# A nanobody against a thermostable hemolysin from Halieaceae

The surface that the nanobody covered on this thermostable hemolysin from Halieaceae comprised a short helix, the loops at either end of it, and neighbouring strands. Every structure and every effect of a substitution described here was computed by a model, not measured.

Target sequence: MSYLFEQGDNVAFDQPRLQRDHKPSSAADAGHVLPVVSAIDTLDSGRERLEQYIAGIFHAAYGARILEYLPLLFSLDQEGATNAALGLRSASYAPLFCEQYLDTSVEDQVVALYGRQVGRDRIMELGNLVGSQPGQSALLYLLVVAALNEAGVEYLLFAANKAVRASITRSGFTPRVIQVAERNRLGSQKECWGTYYDGEPVVMLGDIRMTMGQIKAQPVMRQVLRAYRHSIPVLADSICTEVG

Starting nanobody: QVQLVESGGGLVQPGGSLRLSCAASGSEGIIIGGGWYRQAPGKQRELVAHIQSDGSTAYADSVKGRFTISRDNAKNTVYLQMNSLKPEDTAVYYCNETYKSDSSSKGSYPGYGQSWGQGTQVTVSS

Backbone model:
């Protein structure tokens, strides 16, 4: 039994927050700690805690109950607290959750929307996205997109409700809509979603290289990439392992 | 709204040829691509061939070298020339058109959409 909840984040997907009005000074800088990003697979000792964090936010937002999590999770932690999480699954070895909404396979949808013929090993699904502090889910998403790009993943499949779609547009990103995520396409798990479908979710495909270009065009986002330049390759290694 | 009408299907012997046509009527924004898909009983609908508005093409591996997709912009019609047909090519063939609308009424997001025809049967049998 498996399905995934998409986009449990009640916090705006506006701008990653790396630092506020911070001007370098040697004494003041010693006290600032950037959030730490980590990849958490099913065997990690922190896995259960992260799953409980995700479940708590989805329940609070939608009255939803998560029955299954994506195999590779990511957390963003600061001062001992988790601020955001998301999950990834490769299309390499099983149908994706969001493919239930589609009339054709995800790789054929890539052809239809982007004109590119790619293997399923270059496509991942994003889900379980949550955040509990302003801007933190957006920061985590940005870092994971950069890691996806470095790992050679080309397309990202996800569902996005109305609020998340508005935030994506404000961030300057342009994923393409495939179709409405209709509750009726789901099997026996329809009733676990609470009010999630009140948000009018749609299934979308993002081009990771195009998104990286949009990230690099924005100074605040470039600053985030520079700040995390040593973490991103480590995340990319975890993604490569998940792709198999 | 865009309406797609397929034609050219039928019964053909192995090794034969058919030409499918997909005529589009109506308007739904800027066409970015067109394609042919097929669905055999009990299987998922799958890509056969795709043509972008810039003329670039993509083909399923099973049909490369045998099928050719083309577009006549004056007639707003996408064609699929199918040569060297095999029994495995038996399916209902659907045309698809992908478009970008510049008038999204749902707020902050550009609209993309796809339209499908009703399908035409191709049967390859002796």
């Amino acid at each position: 039994m498996s399905y995934l909840f998409e986009q449990g984040d009640n916090v705006a997907f506006d701008q990653p927050r790396l630092q506020r009005d911070h001007k370098p000074s040697s004494a003041a800088d010693a006290g600032h700690v950037l959030p730490v990003v980590s990849a958490i697979d099913t065997l990690d000792s922190g896995r259960e805690r992260l799953e409980q964090y995700i479940a708590g936010i989805f329940h609070a937002a939608y009255g939803a109950r998560i029955l299954e999590y994506l195999p590779l999770l990511f957390s963003l932690d600061q001062e001992g607290a988790t601020n955001a999480a998301l999950g990834l699954r490769s299309a390499s070895y099983a149908p994706l959750f969001c493919e239930q909404y589609l009339d054709t396979s995800v790789e054929d949808q890539v052809v239809a929307l982007y004109g590119r013929q790619v293997g399923r090993d270059r496509i991942m699904e994003l889900g379980n996205l949550v955040g509990s502090q302003p801007g933190q889910s957006a920061l985590l998403y940005l870092l994971v997109v950069a890691a996806l790009n470095e790992a050679g993943v080309e397309y990202l499949l996800f569902a996005a409700n109305k609020a998340v779609r508005a935030s994506i547009t404000r961030s300057g990103f342009t994923p393409r809509v495939i179709q409405v995520a209709e509750r009726n396409r789901l099997g026996s798990q329809k009733e676990c979603w609470g009010t999630y479908y009140d948000g009018e979710p749609v299934v979308m495909l993002g081009d990771i290289r195009m998104t990286m270009g949009q990230i690099k065009a924005q100074p605040v986002m470039r600053q985030v990439l520079r700040a995390y330049r040593h973490s991103i390759p480590v995340l990319a290694d975890s993604i490569c392992t998940e792709v198999g | 709204q865009v309406q797609l009408v397929e034609s050219g299907g039928g019964l053909v012997q192995p090794g034969g040829s058919l030409r499918l046509s997909c005529a589009a009527s109506g308007s739904e924004g800027i066409i970015i691509g067109g394609g042919w898909y097929r669905q055999a009983p009990g299987k998922q609908r799958e890509l056969v061939a795709h043509i972008q508005s810039d003329g670039s093409t993509a083909y399923a591996d099973s049909v490369k070298g045998r099928f050719t997709i083309s577009r006549d912009n004056a007639k707003n019609t996408v064609y699929l020339q199918m040569n060297s047909l095999k029994p495995e090519d038996t399916a209902v063939y659907y045309c698809n058109e992908t478009y970008k609308s510049d008038s999204s009424s749902k707020g902050s997001y550009p609209g993309y959409g796809q339209s499908w025809g009703q399908g035409t049967q191709v049967t390859v049998s002796s």

Residues are numbered sequentially along each chain, not by an antibody convention. At the start, the binder's framework lay against target Thr104, Asp108 and Val111, its CDR2 ran from the helix to target Gln117, and its CDR3 reached from the helix to the strands. Each trial altered the best design so far, called the template, and was compared with it.

1. Asparagine 96 in CDR3, which had no steady contact with the target, was changed to leucine. The substitution was predicted to be neutral, and the template was kept. Leu96 only grazed target Ala112, while binder Tyr37 gained a hydrogen bond to the backbone of target Asp108 and binder Gln44 met target Ser105. The leucine probably buried too little target surface to matter.

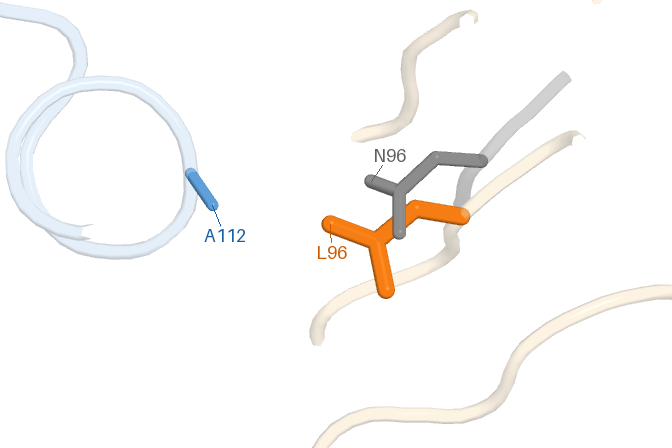
Asparagine 96 to leucine beside target Ala112, with the old side chain gray, the new one orange and the target's residues blue. Only one of the repeated predictions is pictured each time, with dashes for its possible hydrogen bonds; the text counts only contacts that most of the models share.

2. Tyrosine 59 in CDR2, whose backbone formed a hydrogen bond with target Gln117, was changed to asparagine. Predicted affinity decreased sharply, and the change was discarded. The binder shifted on the target, leaving Asn59 in faint contact with Gln117. Asparagine offers the same backbone groups, so the aromatic ring may have helped indirectly, by holding this stretch of the binder in position.

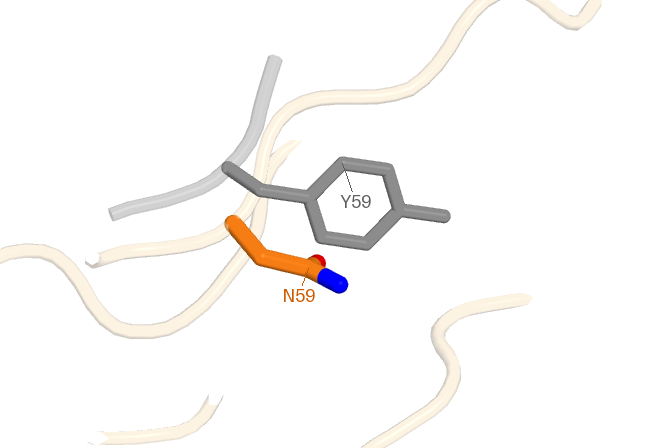
Tyrosine 59 to asparagine, with no target residue close enough to be drawn.

3. Four substitutions were combined: isoleucine 32 to glycine in CDR1, and serine 108 to valine, tyrosine 109 to glutamine and glutamine 114 to glycine in CDR3. On the target, Ile32 had brushed Leu113 and Arg176, Ser108 had brushed Arg165, Tyr109 had rested on Met204, and Gln114 had hydrogen-bonded to Gln109. The variant ranked far lower and was dropped. The model could not place it with confidence. Removing nonpolar bulk and a hydrogen-bonding group together may have been too costly, but the individual effects could not be separated.

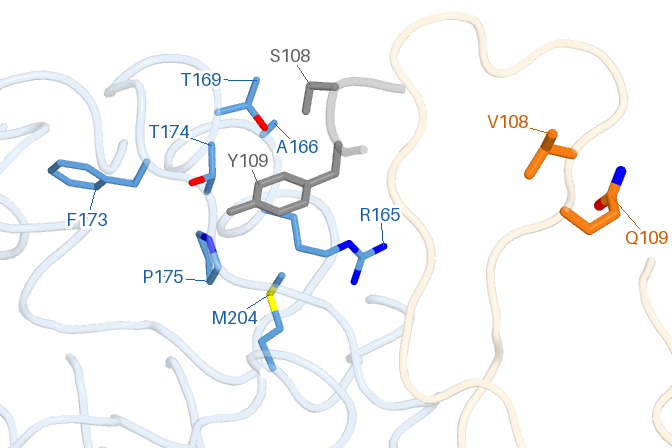
Tyrosine 109 to glutamine and serine 108 to valine, laid onto the template's pose near target Arg165, Thr169 and Met204.

4. Alanine 58 in CDR2, which lay against target Gln117, was changed to isoleucine. Predicted affinity increased, and this design became the template. Ile58 kept that contact and added target Val111, Gly115 and Arg116. Elsewhere, binder Gln44 met target Ser105, and binder Tyr112 lost a hydrogen bond to target Arg176. The larger, branched side chain probably filled space at the end of the helix that a methyl group had left open. Polar target residues can take part in such packing through their backbones and the hydrocarbon parts of their side chains.

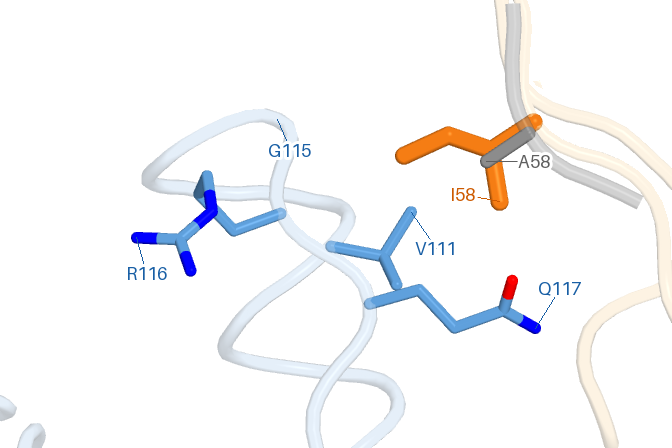
Alanine 58 to isoleucine among target Val111, Gly115, Arg116 and Gln117.

5. This trial joined tyrosine 59 to tryptophan, asparagine 96 to aspartate, glycine 107 to lysine and tyrosine 109 to tryptophan. In the new template, Tyr59 touched target Gln117 only lightly, Asn96 grazed target Ala112, Gly107 had no regular partner, and Tyr109 lay against target Arg165, Val177 and Met204. By the model, the variant was much less likely to bind, and it was set aside. No reliable complex emerged. Two bulkier rings and two new charges offered several possible causes, none tested alone.

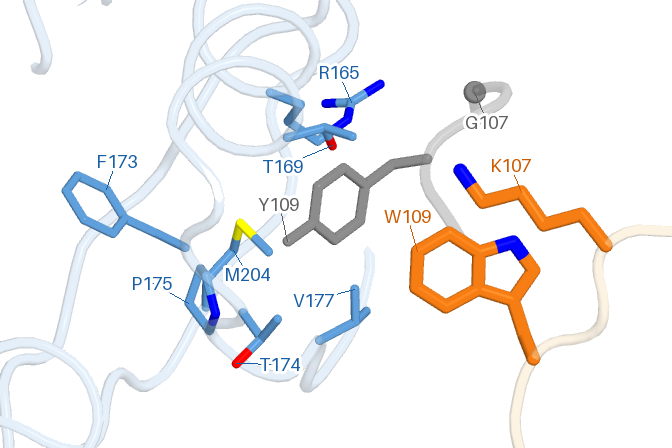
Tyrosine 109 to tryptophan and glycine 107 to lysine, laid onto the template's pose near target Arg165, Val177 and Met204.

6. The substitutions were glutamine 52 to arginine, isoleucine 58 to valine, glycine 107 to tyrosine and tyrosine 109 to leucine. Gln52 had covered target Gly115, Ile58 the end of the helix, and Tyr109 target Arg165, Val177 and Met204, while Gly107 had no steady contact. The combination was predicted to be strongly deleterious, so the template stood. The variant's position on the target was uncertain. Valine may have given up some of the packing at 58, and arginine brought a positive charge toward the loop bearing target Arg116, but neither explanation was isolated.

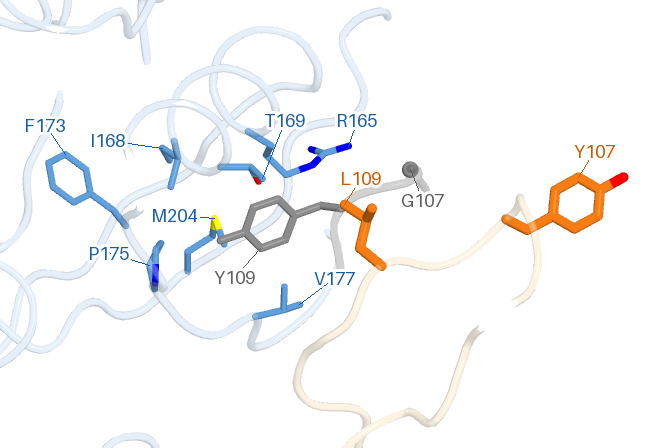
Tyrosine 109 to leucine and glycine 107 to tyrosine, laid onto the template's pose near target Arg165, Val177 and Met204.

7. CDR3 received threonine 98 to alanine, serine 105 to tyrosine, glycine 107 to asparagine and tyrosine 112 to isoleucine. Thr98 had hydrogen-bonded to the backbone of target Ala112 and touched target Leu113, and Tyr112 had leaned on target Arg176. Ser105 and Gly107 had no consistent partners. The design ranked much lower and was not retained. The binder moved, positions 98, 105 and 107 held no steady contact, and Ile112 merely brushed target Ile178. Binder Gln44 also left target Ser105, and binder Tyr109 left target Arg165. Old anchors had apparently been removed without new ones forming.

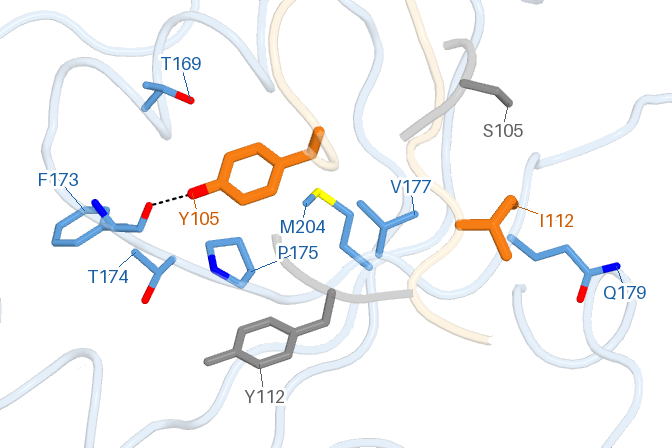
Tyrosine 112 to isoleucine and serine 105 to tyrosine near target Pro175, Val177 and Gln179, with the old binder laid onto the new pose.

8. Glutamine 52 to methionine was combined with lysine 106 to tyrosine, tyrosine 109 to leucine and glycine 111 to valine. Gln52 had rested on target Gly115 and Tyr109 on target Arg165, Val177 and Met204, whereas Lys106 and Gly111 had no steady contacts. The variant ranked higher, and all four substitutions entered the template.

Met52 stayed on Gly115, and Leu109 kept Arg165 and Met204. Tyr106 now lay against target Arg165, Val177 and Val202, and binder Val111 also met Val177. The unchanged binder Pro110 settled against target Thr174 and Arg176 and formed a backbone-to-backbone hydrogen bond with Val177, although binder Thr98 lost its hydrogen bond and its packing on target Leu113. CDR3 seemed to have covered a largely nonpolar patch more fully while pairing with the target strand. The credit belonged to the set; Leu109 had also been present in the poorly ranked variant of trial 6.

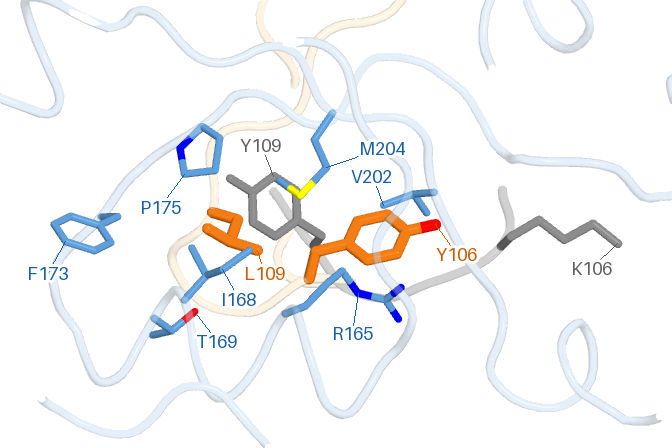
Tyrosine 109 to leucine and lysine 106 to tyrosine near target Arg165, Val202 and Met204, with the old binder laid onto the new pose.

9. Tyrosine 112 was changed to arginine. In the current template, the tyrosine lay against target Leu113 and Arg176, and its backbone hydrogen-bonded to that of target Val177. Predicted affinity fell steeply, and the tyrosine was kept. Arg112 made no lasting contact, and binder Thr98 regaining its hydrogen bond to target Ala112 did not compensate. A ring can lie flat against both leucine and arginine, whereas a second arginine was probably repelled by Arg176 and poorly suited to Leu113.

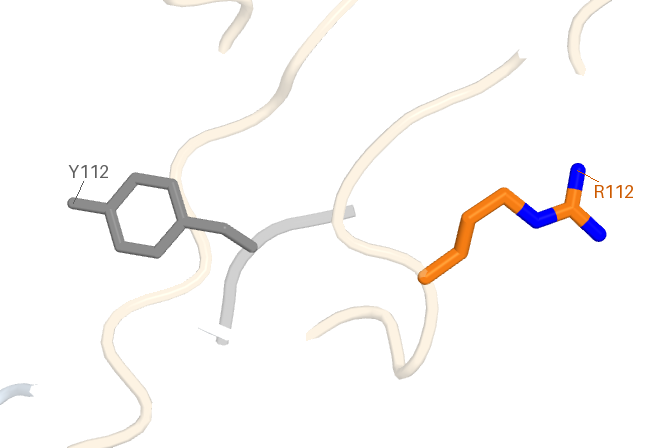
Tyrosine 112 to arginine, with the old binder laid onto the new pose and no target residue close enough to be drawn.

10. Methionine 52 to tryptophan, tyrosine 106 to phenylalanine, leucine 109 to tryptophan and glutamine 114 to tryptophan were made together. On the target, Met52 had touched Gly115, Tyr106 had touched Arg165, Val177 and Val202, Leu109 had touched Arg165 and Met204, and Gln114 had hydrogen-bonded to Gln109. The model judged the variant far less likely to bind, and it went no further. No dependable binding geometry was found. Three tryptophans at positions already in contact may have overcrowded the interface.

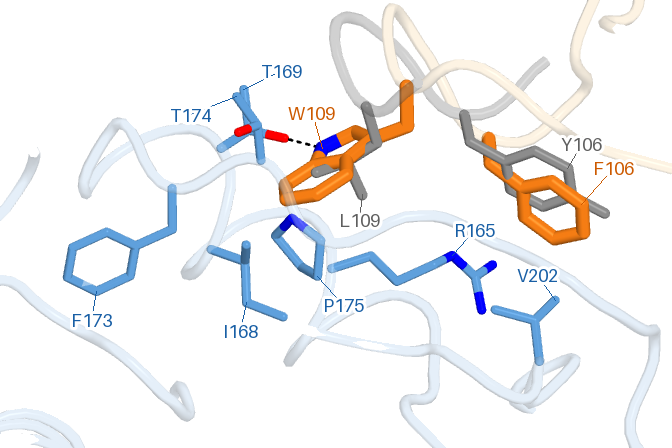
Leucine 109 to tryptophan and tyrosine 106 to phenylalanine near target Arg165, Pro175 and Val202.

11. Leucine 109, seated against target Arg165 and Met204, was changed to valine. This was predicted to be deleterious, and leucine remained. Val109 kept Met204 but exchanged Arg165 for target Val177, and the adjacent binder Pro110 lost its packing on target Arg176. Valine is shorter and branches closer to the backbone, so it probably could not span the same site without disturbing its neighbour.

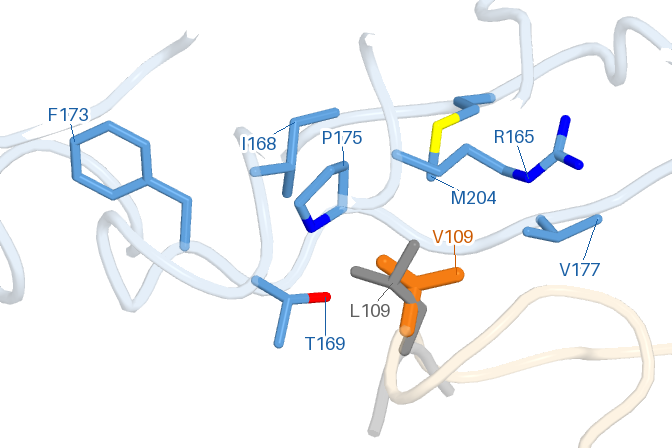
Leucine 109 to valine near target Arg165, Val177 and Met204.

12. Serine 108, in marginal contact with target Thr169, was changed to glutamate. The ranking was essentially unchanged, as was the template. Glu108 lay more fully against Thr169 but formed no salt bridge. The position appeared to sit at the rim, where a charge could stay in water and extra contact counted for little.

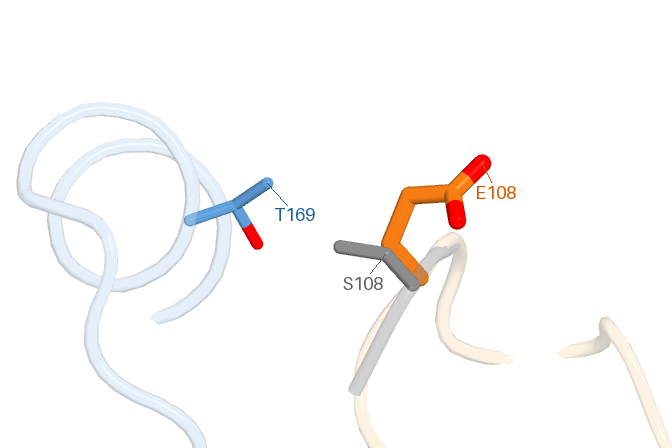
Serine 108 to glutamate beside target Thr169.

13. Glutamine 114, the hydrogen-bonding partner of target Gln109, was changed to glycine. Predicted affinity decreased, and the substitution was not adopted. Gly114 had no steady contact with the target. The missing amide was the simplest explanation, though glycine may also have loosened the end of CDR3. This loss could have contributed to the outcome of trial 3.

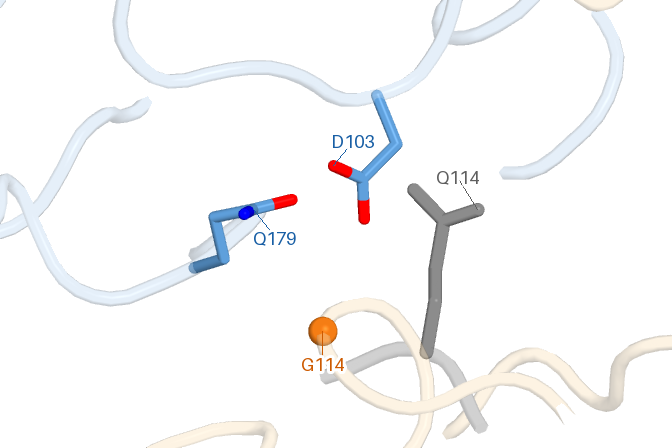
Glutamine 114 to glycine near target Asp103 and Gln179, with the old binder laid onto the new pose.

14. The substitutions were tyrosine 106 to phenylalanine, leucine 109 to phenylalanine, proline 110 to leucine and tyrosine 112 to phenylalanine. On the target, Tyr106 had covered Arg165, Val177 and Val202; Leu109, Arg165 and Met204; Pro110, Thr174 through Arg176; and Tyr112, Leu113 and Arg176. The last two also had backbone hydrogen bonds to Val177. The variant ranked lower, leaving the template in place.

Phe106 and Phe112 reproduced the tyrosines' contacts, Phe109 added target Ile168, Thr169 and Pro175, and binder Thr98 pressed on target Ala112. Leu110 kept the backbone bond but lost the proline's packing. That loss, along with the rigidity of the proline ring, was a plausible cause, though the other substitutions could not be excluded.

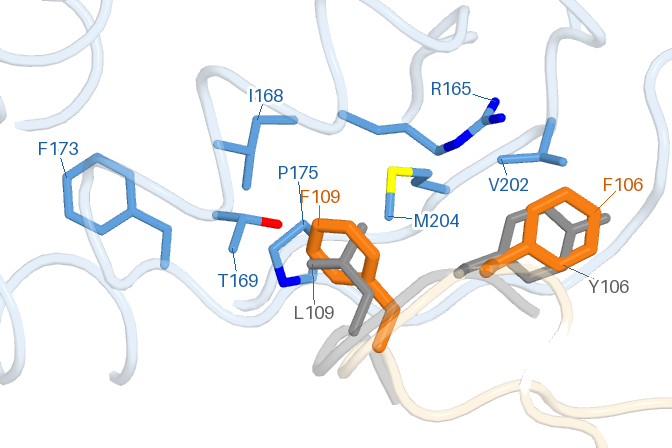
Leucine 109 and tyrosine 106, each changed to phenylalanine, near target Arg165, Ile168, Val202 and Met204.

15. Isoleucine 32 in CDR1, which rested on target Leu113, was changed to valine. The variant was about as likely to bind, by the model, and isoleucine stayed. Val32 only skimmed target Ala112 and Leu113, suggesting that close packing here contributed little.

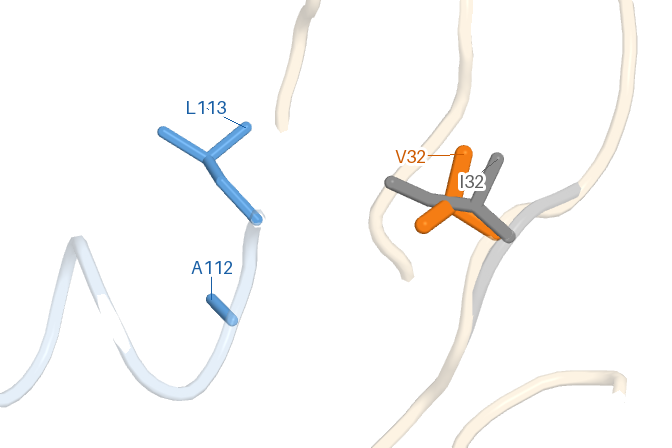
Isoleucine 32 to valine beside target Ala112 and Leu113.

16. Threonine 98, by now only lightly touching target Ala112 and Leu113, was changed to valine. Predicted affinity held about level, and the template was retained. Val98 sat against Ala112. The two side chains have nearly the same shape, and the hydroxyl had no hydrogen bond to the target left to lose.

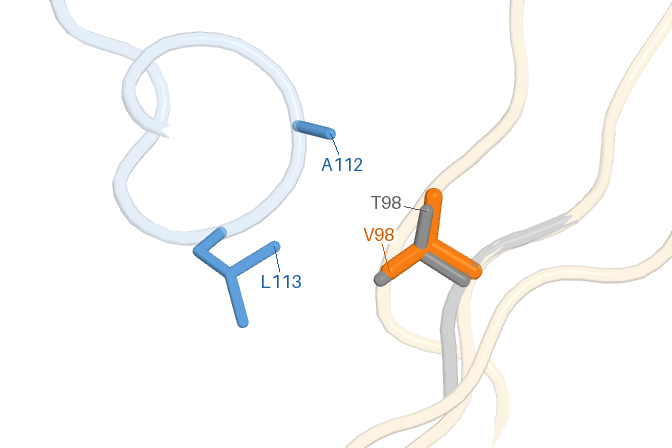
Threonine 98 to valine beside target Ala112 and Leu113.

The best design overall came from trial 8 and carried Met52, Ile58, Tyr106, Leu109 and Val111. It ranked far higher than the starting nanobody, and its interface was predicted with confidence.

Final nanobody: QVQLVESGGGLVQPGGSLRLSCAASGSEGIIIGGGWYRQAPGKQRELVAHIMSDGSTIYADSVKGRFTISRDNAKNTVYLQMNSLKPEDTAVYYCNETYKSDSSSYGSLPVYGQSWGQGTQVTVSS

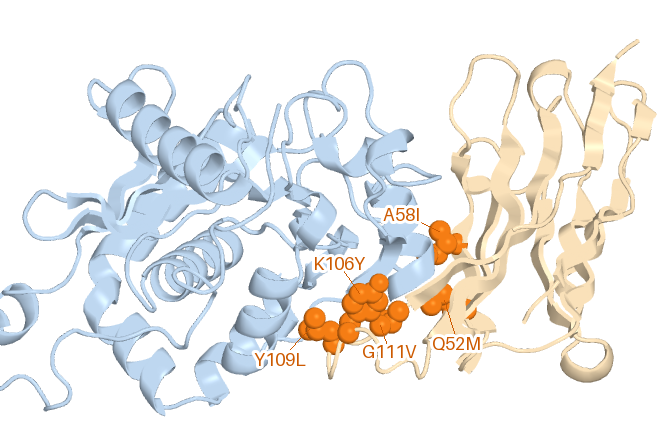
The whole final complex, with the target pale blue, the binder pale orange and the side chains that differ from the start as orange spheres.

On this target, the predictions favored nonpolar packing in two areas. At the end of the helix, they preferred isoleucine to alanine at binder position 58, against target Val111 and Gly115 through Gln117, with Met52 alongside. Around target Arg165, Val177, Val202 and Met204, they favored binder Tyr106, Leu109 and Val111 as a group, with leucine preferred to valine at 109. Binder Pro110 and an aromatic ring at 112 lay along the target strand, both making backbone hydrogen bonds to Val177, and a glutamine at 114 paired with target Gln109. Framework residues Tyr37, Arg45, Leu47 and Trp116, together with His50 in CDR2, covered target Asp103, Thr104 and the helix, but were never varied.

Binder positions 32, 96, 98 and 108 tolerated the single substitutions tried, without predicted gain. The predictions argued against arginine at 112, asparagine at 59, valine at 109 and glycine at 114. Variants that replaced Gly107 or Pro110, or introduced tryptophans, also ranked lower, but always carried several changes, so those warnings were less certain.